# Fitting a minibinder to a helical DUF2508 protein

The site on this DUF2508 family protein from Bacillales posed a problem of mixed chemistry. Aromatic and aliphatic side chains ran along its helices, interspersed with arginines and acidic residues. A binder had to cover the oily surface while accommodating charges that are costly to pull out of water.

Target sequence: MDLKSINFEIAKEKACIDDLLNMIRMHTQDGRIDLAIARNRDMLRSLERVQKLENQRRFYLTIHDLSKRGILCEVVKRCESLNGAS

The starting minibinder, with 66 residues and three helices: SPSEARDQLELYRIVRELFELIGAPRARRRRALRDIRRRLRRIARRRPGSRAARELLEYVRRLYAI

Co-folded model of the target and the binder:
């Protein structure tokens, strides 16, 4: 999964959370507390997914930062040279 | 030297392993990062002047905190 896909999934999930918040408010106002509770459980799962996606994003960006440094390229080139690839 | 070649190959393997951890479950990432840290520390002791080992250890520390 690339960074654009991670960012898209985060935005999609946040939009879903916004919809769930509106539903909880409406069900509470209508006195349908059982439905509000069900939507709250759905929201918790969505929040947990956002947390996982944001951790994934931070991990991806940290690894990508490593790839931009010359150290990564030097490790690969030195390994190929020592293996006699000339 | 053969010892230097083995350490460079090990550094190359470690870099590949770090990239493979993208998207892995957190428990698997943490176990792998602890193993990678141990391996990097061994290389850094054998090769105190290794910039690659030193910098990779810093990245491992940052990744472990995530």
């Amino acid at each position: 999964m690339d960074l654009k896909s991670i960012n898209f999934e985060i935005a999609k999930e946040k939009a879903c959370i916004d919809d769930l918040l509106n539903m909880i408010r409406m069900h509470t106002q209508d006195g349908r507390i059982d439905l509000a509770i069900a939507r709250n459980r759905d929201m918790l799962r969505s929040l947990e997914r956002v947390q996982k996606l944001e951790n994934q994003r931070r991990f991806y960006l940290t690894i990508h930062d490593l790839s931009k440094r010359g150290i990564l390229c030097e490790v690969v080139k030195r390994c190929e040279s020592l293996n006699g690839a000339s | 030297s053969p010892s230097e070649a083995r350490d460079q190959l090990e550094l190359y393997r470690i870099v590949r392993e770090l990239f493979e951890l993208i998207g892995a479950p957190r428990a698997r990432r943490r176990r792998a990062l602890r193993d990678i840290r141990r391996r990097l520390r061994r290389i850094a002791r054998r090769r105190p002047g290794s910039r690659a080992a030193r910098e990779l250890l810093e990245y491992v520390r940052r990744l472990y905190a995530i």

Nothing was measured at the bench, and every structure and outcome here is a computed prediction. A script chose the mutations, and each variant was compared with the parent sequence, meaning the best design up to that point. Mutated residues always belong to the binder.

## Ile66 to Asp

Ile66, the binder's last residue, rested against the target's Asn55 and Arg58. Predicted affinity after its mutation to Asp turned out lower, and the parent sequence stayed. The variant had no reliable bound arrangement. An acid near Arg58 might look attractive, but the nonpolar contact may have been worth more.

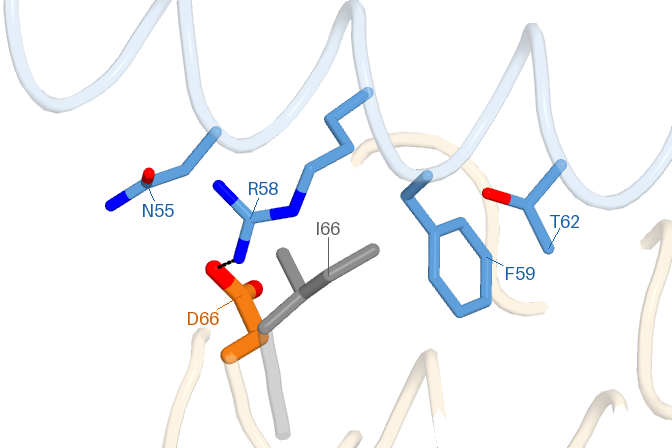
Ile66 to Asp, with the old side chain in gray, the new one in orange, and the target's Asn55, Arg58, Phe59 and Thr62 in blue. Throughout, dashed lines are the polar contacts of just the one model drawn; the discussion ignores those that don't recur across predictions.

## Gly23 to Val

Gly23, in the loop after the first helix, grazed the target's Gln56. In summary, mutation to Val was a predicted setback and was dropped. The complex could not be modelled with confidence. Glycine allows backbone angles that valine resists, so the turn may have been strained.

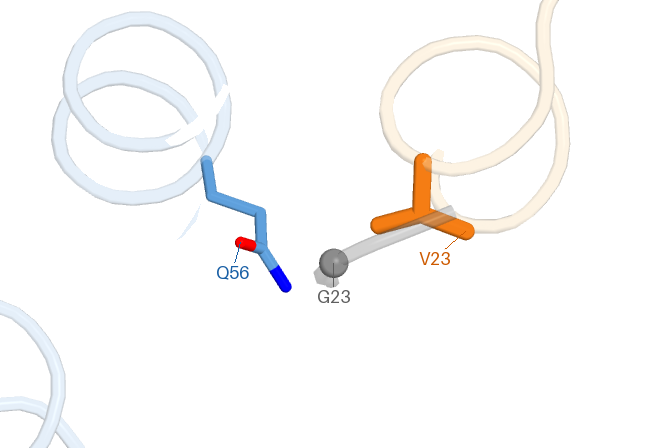
Gly23 to Val beside the target's Gln56.

## Ile22 to Trp

Ile22, at the end of the first helix, sat against the target's Phe59, Tyr60 and Ile63. Introducing Trp brought a decline in predicted binding, and it was not kept. No dependable pose emerged, perhaps because the indole was too bulky for this hydrophobic patch.

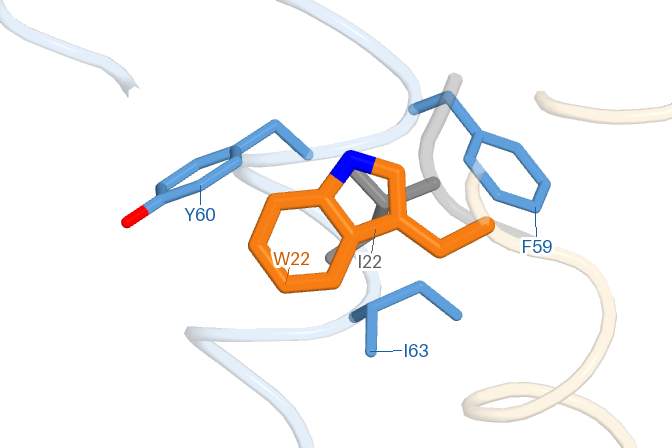
Ile22 to Trp among the target's Phe59, Tyr60 and Ile63.

## Leu21 to Tyr, Arg51 to Met, Arg62 to Lys

Leu21 in the first helix touched the target's Phe59. In the third, Arg51 brushed the target's Ile71 and Arg62 met its Thr62. The variant with Tyr, Met and Lys here led to a predicted affinity loss and was discarded. Its placement was uncertain, leaving no contacts to explain the result.

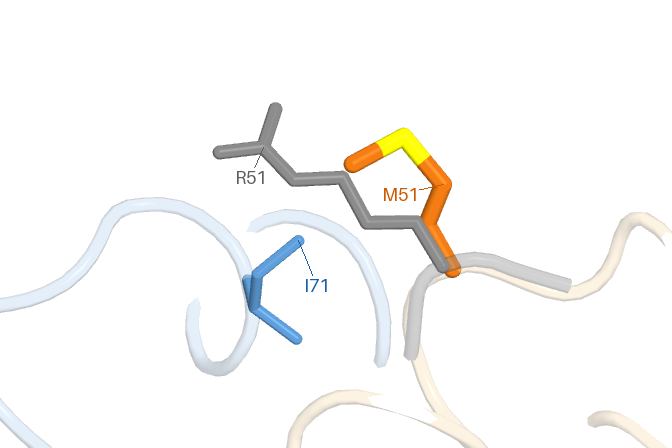
Arg51 to Met, overlaid on the parent's pose, near the target's Ile71.

## Gln8 to Met, Tyr59 to Leu, Ile66 to Thr

Gln8 in the first helix lay against the target's Arg78 and Leu82, and Ile66 against its Asn55 and Arg58. Tyr59 in the third helix covered the target's Thr62, Leu66 and Arg69 and hydrogen-bonded to its Asp65.

Once all three mutations were in, binding was expected to decrease, so the parent sequence stood. No convincing complex formed in the prediction, and no single mutation could be blamed.

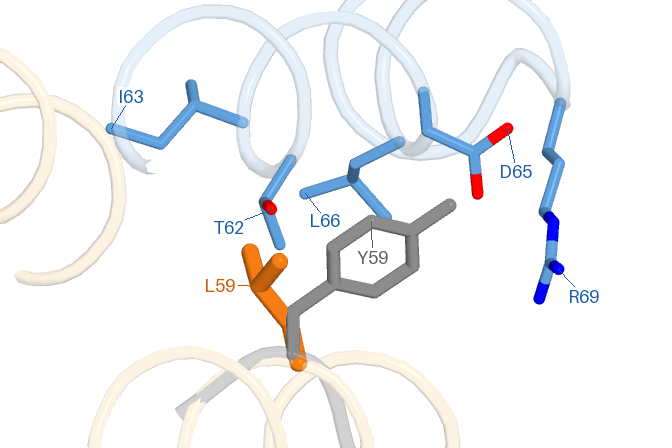
Tyr59 to Leu with the target's Thr62, Ile63, Asp65, Leu66 and Arg69.

## Gln8 to Thr, Ser50 to Asp, Tyr59 to Thr

Gln8, beside the target's Arg78 and Leu82, and Tyr59, bonded to its Asp65, both became Thr. Ser50, a loop residue with no steady partner, became Asp. Much tighter binding was computed, and this variant became the parent sequence.

Asp50 formed a salt bridge with the target's Arg78, while Thr8 touched its Arg78, Cys79 and Leu82. Thr59 gave up the Asp65 bond but stayed on the target's Leu66 and hydrogen-bonded to its Arg69. The binder's Arg51 also gained a salt bridge to the target's Glu74 and a hydrogen bond to its Arg69 backbone. Better charge pairing plausibly helped, although the mutations were not tested separately.

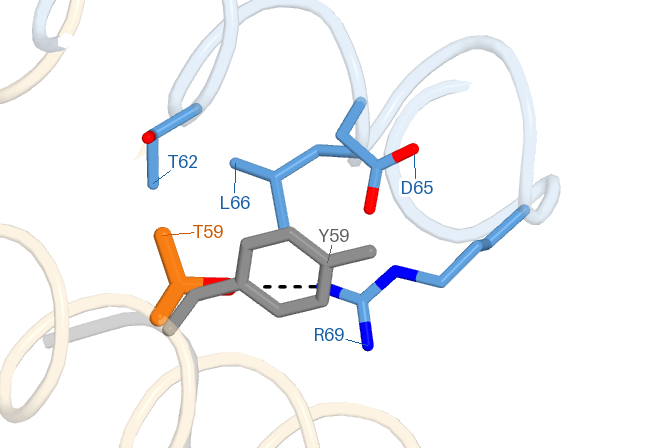
Tyr59 to Thr with the target's Thr62, Asp65, Leu66 and Arg69.

## Ala5 to Ile, Arg29 to Phe, Leu63 to Phe

Each helix received a mutation. Ala5 had touched the target's Leu82, Arg29 its Phe59, and Leu63 its Phe59, Thr62 and Ile63. Modelled affinity turned out far lower, and the variant was set aside.

Ile5 and Phe29 kept the same partners, but Phe63 traded the target's Ile63 for its Arg58, and the binder's Ile22 also lost Ile63. The added bulk may have unseated neighbouring packing.

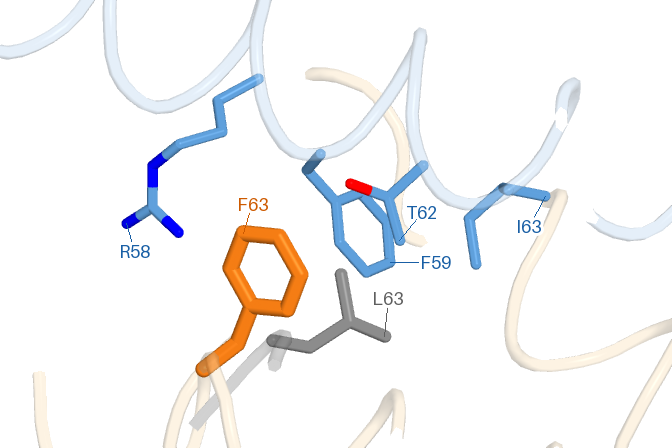
Leu63 to Phe with the target's Arg58, Phe59, Thr62 and Ile63.

## Leu11 to Val, Phe19 to Trp, Leu33 to Tyr

On the first helix, Leu11 met the target's Val75 and Phe19 its Ile63 and His64. Leu33, on the second, just reached the target's Phe59. The mutations added up to a large predicted setback and were dropped.

Val11 and Tyr33 kept the old contacts, Trp19 added the target's Tyr60, and the binder's Thr59 lost its hydrogen bond. These modest shifts did not explain so large a fall.

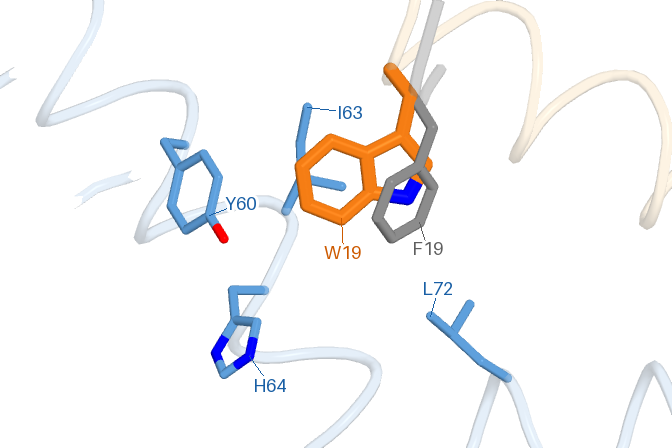
Phe19 to Trp with the target's Tyr60, Ile63, His64 and Leu72.

## Leu9 to Phe, Leu33 to Glu, Asp50 to Ala

Leu9 in the first helix touched the target's Leu82, Leu33 skimmed its Phe59, and Asp50 paired with its Arg78. Introducing Phe, Glu and Ala gave a steep decline in predicted binding, and the parent sequence remained.

The binder could not be placed reliably. Alanine cannot form a salt bridge, and Glu33 put a charge where a hydrophobic residue had been, so either could have contributed.

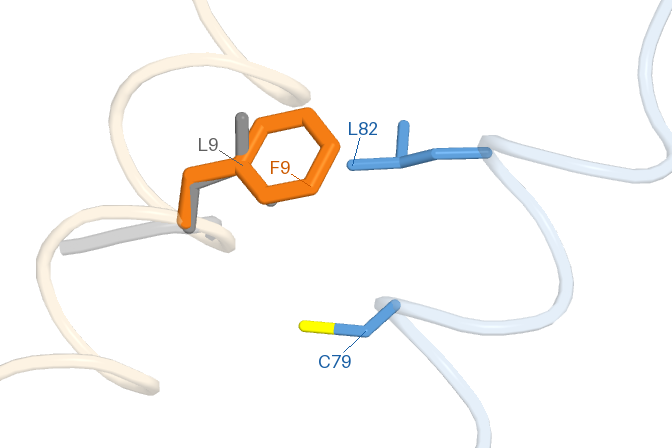
Leu9 to Phe, overlaid on the parent's pose, near the target's Cys79 and Leu82.

## Phe19 to Tyr, Asp50 to Ser, Arg62 to Glu

Phe19 lay on the target's Ile63 and His64, and Asp50 paired with its Arg78. Arg62 touched the target's Thr62 and bridged to its Asp65, close to its like-charged Arg69. This variant led to a large predicted affinity loss and was not kept.

Tyr19 exchanged the target's His64 for its Leu72, Ser50 had no steady partner, and Glu62 retained only Thr62. The missing salt bridges were a likely cause.

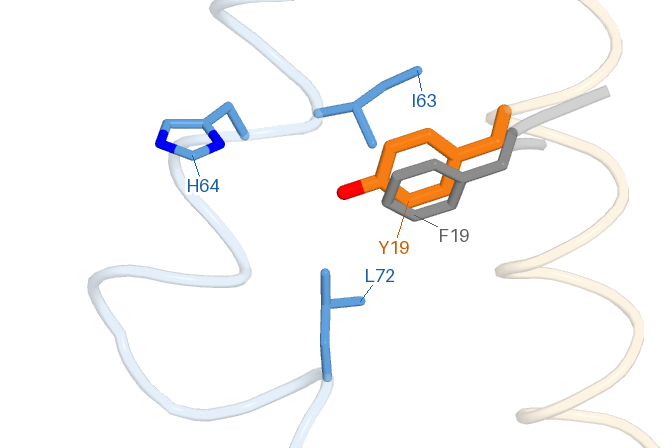
Phe19 to Tyr with the target's Ile63, His64 and Leu72.

## Phe19 to Tyr

Here Phe19, on the target's Ile63 and His64, was mutated alone. With Tyr in place, binding was expected to stay about level, and the parent sequence was retained.

Tyr19 again met the target's Ile63 and Leu72. The hydroxyl seemed tolerated, which pointed to Asp50 to Ser, Arg62 to Glu or both as the source of the previous loss.

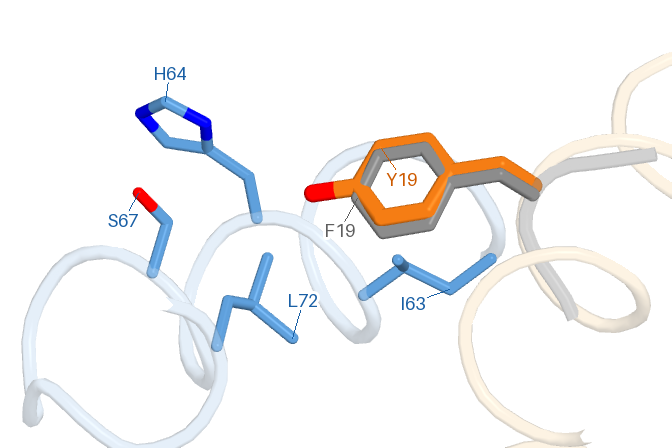
Phe19 to Tyr with the target's Ile63, His64, Ser67 and Leu72.

## Val15 to Ile, Phe19 to Tyr, Ile22 to Val

Along the first helix, Val15 touched the target's Leu72, Phe19 its Ile63 and His64, and Ile22 its Phe59, Tyr60 and Ile63. Tighter binding was computed for this combination, which became the parent sequence.

Ile15 added the target's Val75. Val22 released the target's Ile63, the binder's Leu18 reached it, and Tyr19 lay across the target's Tyr60 and Ile63. The binder's Arg29 and Ile66 backbone gained hydrogen bonds to the target's Asn55, but those had also appeared with Tyr19 alone. Redistributed bulk therefore seemed the likelier explanation.

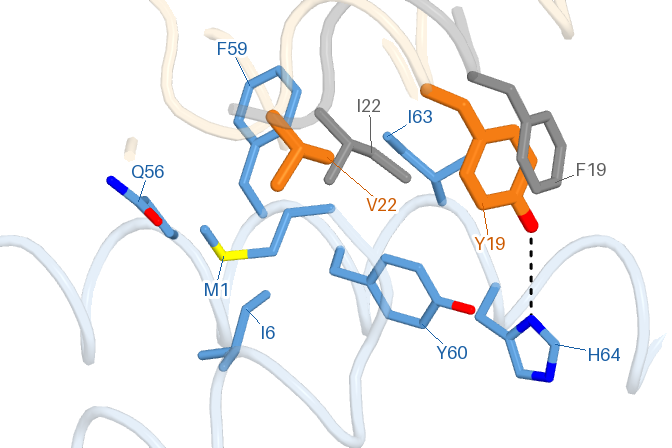
Ile22 to Val and Phe19 to Tyr with target residues including Gln56, Phe59, Tyr60, Ile63 and His64.

## Ala52 to Tyr, Glu55 to Tyr, Thr59 to Leu

In the third helix, Ala52 lightly contacted the target's Ile71, Glu74, Val75 and Arg78. Glu55 touched the target's Ile71 and paired with its Arg69, while Thr59 met its Thr62 and Leu66. Predicted affinity after these mutations turned out lower, and they were discarded.

Tyr52 pressed more fully on its neighbours and Leu59 added the target's Ile63, but Tyr55 lost the salt bridge. The first helix also shed contacts with the target's Val75 and Leu82, suggesting that the new bulk nudged it away.

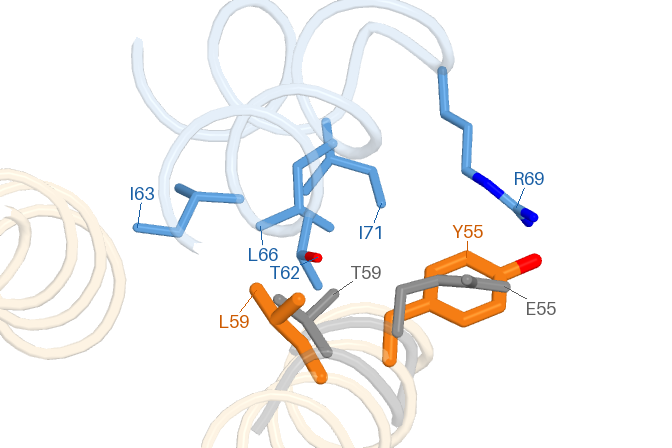
Thr59 to Leu and Glu55 to Tyr with the target's Thr62, Ile63, Leu66, Arg69 and Ile71.

## Leu9 to Asn, Arg51 to His, Ala52 to Arg

Leu9 grazed the target's Cys79 and Leu82, and Ala52 the patch around its Glu74. Arg51 engaged the target's Ile71, Glu74 and Arg69 backbone. Overall, the variant was a predicted setback, leaving the parent sequence in place.

Neither Asn9 nor His51 held a steady contact. Arg52 took over the Glu74 salt bridge but sat near the target's Arg78, where repulsion probably made it a poor substitute.

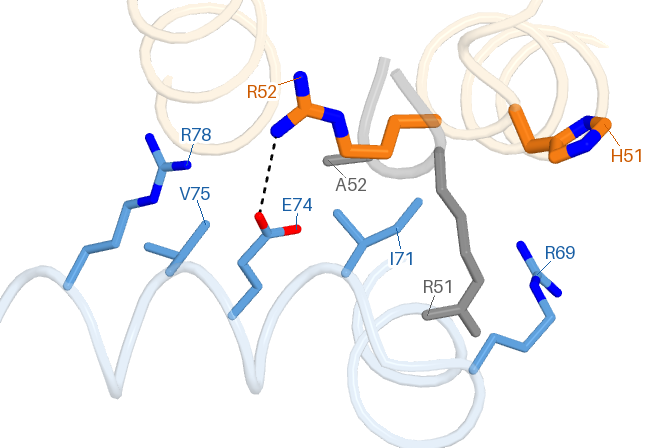
Ala52 to Arg and Arg51 to His with the target's Arg69, Ile71, Glu74, Val75 and Arg78.

## Leu56 to Ile

Leu56 in the third helix leaned on the target's Leu66. Introducing Ile gave an improvement in predicted binding, and the mutation was carried forward.

Ile56 touched both Leu66 and Ile71 of the target, while the binder's Val22 and Leu33 gained the target's Gln56 and Phe59, respectively. Because the two side chains are isomers, the benefit probably came from shape.

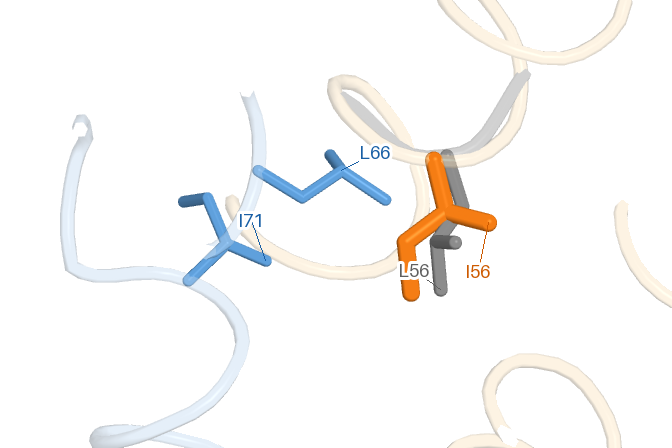
Leu56 to Ile with the target's Leu66 and Ile71.

## Leu9 to Phe, Arg16 to Met, Leu63 to Gly

Leu9 skimmed the target's Cys79 and Leu82, and Arg16, also in the first helix, had no steady partner. Leu63 lay on the target's Phe59, Thr62 and Ile63. The variant came out near parity in predicted affinity and was not adopted.

Gly63 kept only faint contact, but Phe9 settled on the target's Cys79, Met16 brushed its Leu72, and the binder's Thr59 reached its Ile63. Gains and losses may have cancelled.

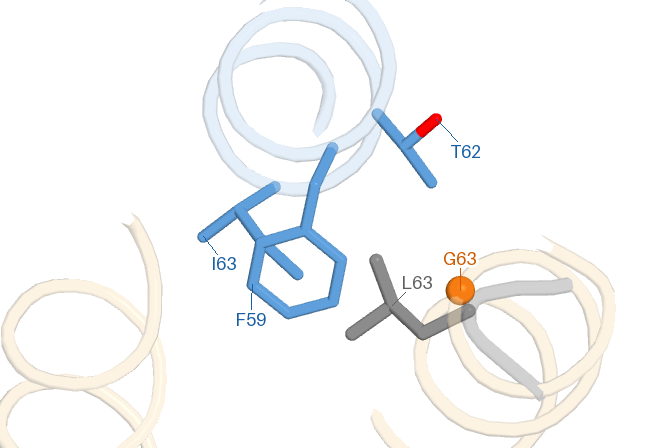
Leu63 to Gly with the target's Phe59, Thr62 and Ile63.

## Thr8 to Ser

Thr8 hydrogen-bonded to the target's Arg78 and touched its Cys79 and Leu82. Once Ser replaced it, binding was expected to remain roughly level, and Thr stayed. Ser8 made only glancing contacts, suggesting that threonine's interactions here contributed little.

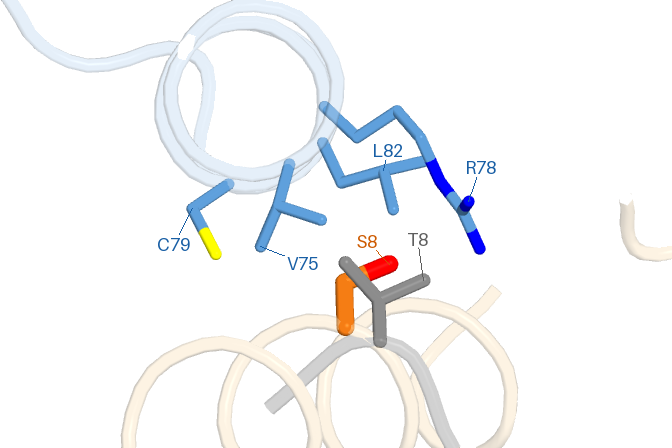
Thr8 to Ser with the target's Val75, Arg78, Cys79 and Leu82.

## Val22 to Leu, Ile56 to Leu, Leu63 to Asn

Val22 touched the target's Gln56, Phe59 and Tyr60, Ile56 its Leu66 and Ile71, and Leu63 its Phe59, Thr62 and Ile63. Much weaker binding was computed, and the variant was dropped.

Leu22 exchanged the target's Gln56 for its Ile63, and Leu56 kept both partners. Asn63 hydrogen-bonded to the target's Thr62 but left its hydrophobic neighbours, and the binder's Arg62 lost its salt bridge. An amide in an oily patch may have compounded the reversal of the favorable mutation at position 56.

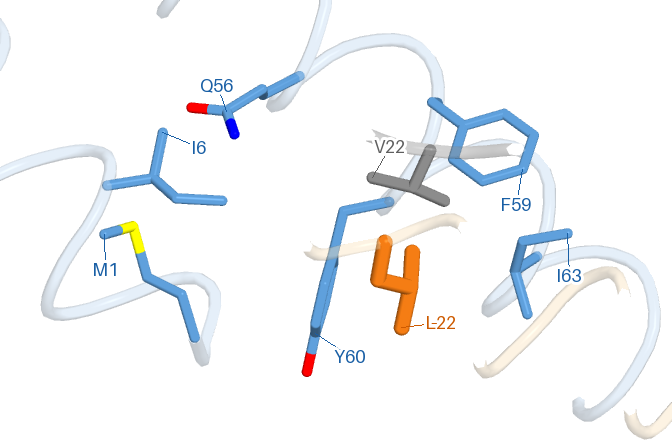
Val22 to Leu with target residues including Gln56, Phe59, Tyr60 and Ile63.

## The final design

The best design was the one reached with Leu56 to Ile, and it was predicted to bind far better than the start. It also carried Gln8 to Thr, Val15 to Ile, Phe19 to Tyr, Ile22 to Val, Ser50 to Asp and Tyr59 to Thr.

Final sequence: SPSEARDTLELYRIIRELYELVGAPRARRRRALRDIRRRLRRIARRRPGDRAAREILETVRRLYAI

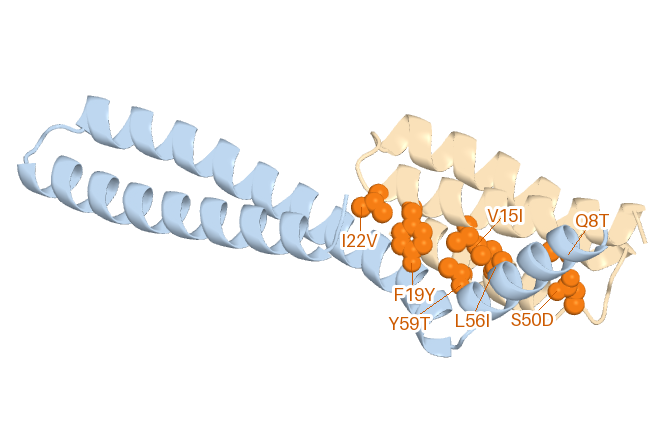
The final complex, with the target in pale blue, the binder in pale orange and side chains that differ from the start as orange spheres.

## What this target wants from a binder

The predictions favored closely fitted hydrophobic side chains of moderate size. Ile15 covered the target's Leu72 and Val75, Leu21 and Val22 its Phe59, and Ile56 its Leu66 and Ile71. Only Ile56 was shown to help on its own. Binder position 19 accepted Phe or Tyr against the target's Ile63, and position 8 accepted Thr or Ser. The best designs had a compact Thr at binder position 59.

They also favored complementary charges alongside that packing: the binder's Asp50, Arg51, Glu55 and Arg62 paired with the target's Arg78, Glu74, Arg69 and Asp65, respectively. Every variant that replaced one of these binder residues fared worse, though always alongside other mutations.

The clearest things to avoid in the binder were Trp at 22, Val in place of Gly23 and Asp at 66, each of which lowered predicted binding alone. Trp at 19, large residues at 52, and Phe or Asn at 63 were suspect, but appeared only in combinations. Across this site, the predictions rewarded shape and charge pairing more than added bulk.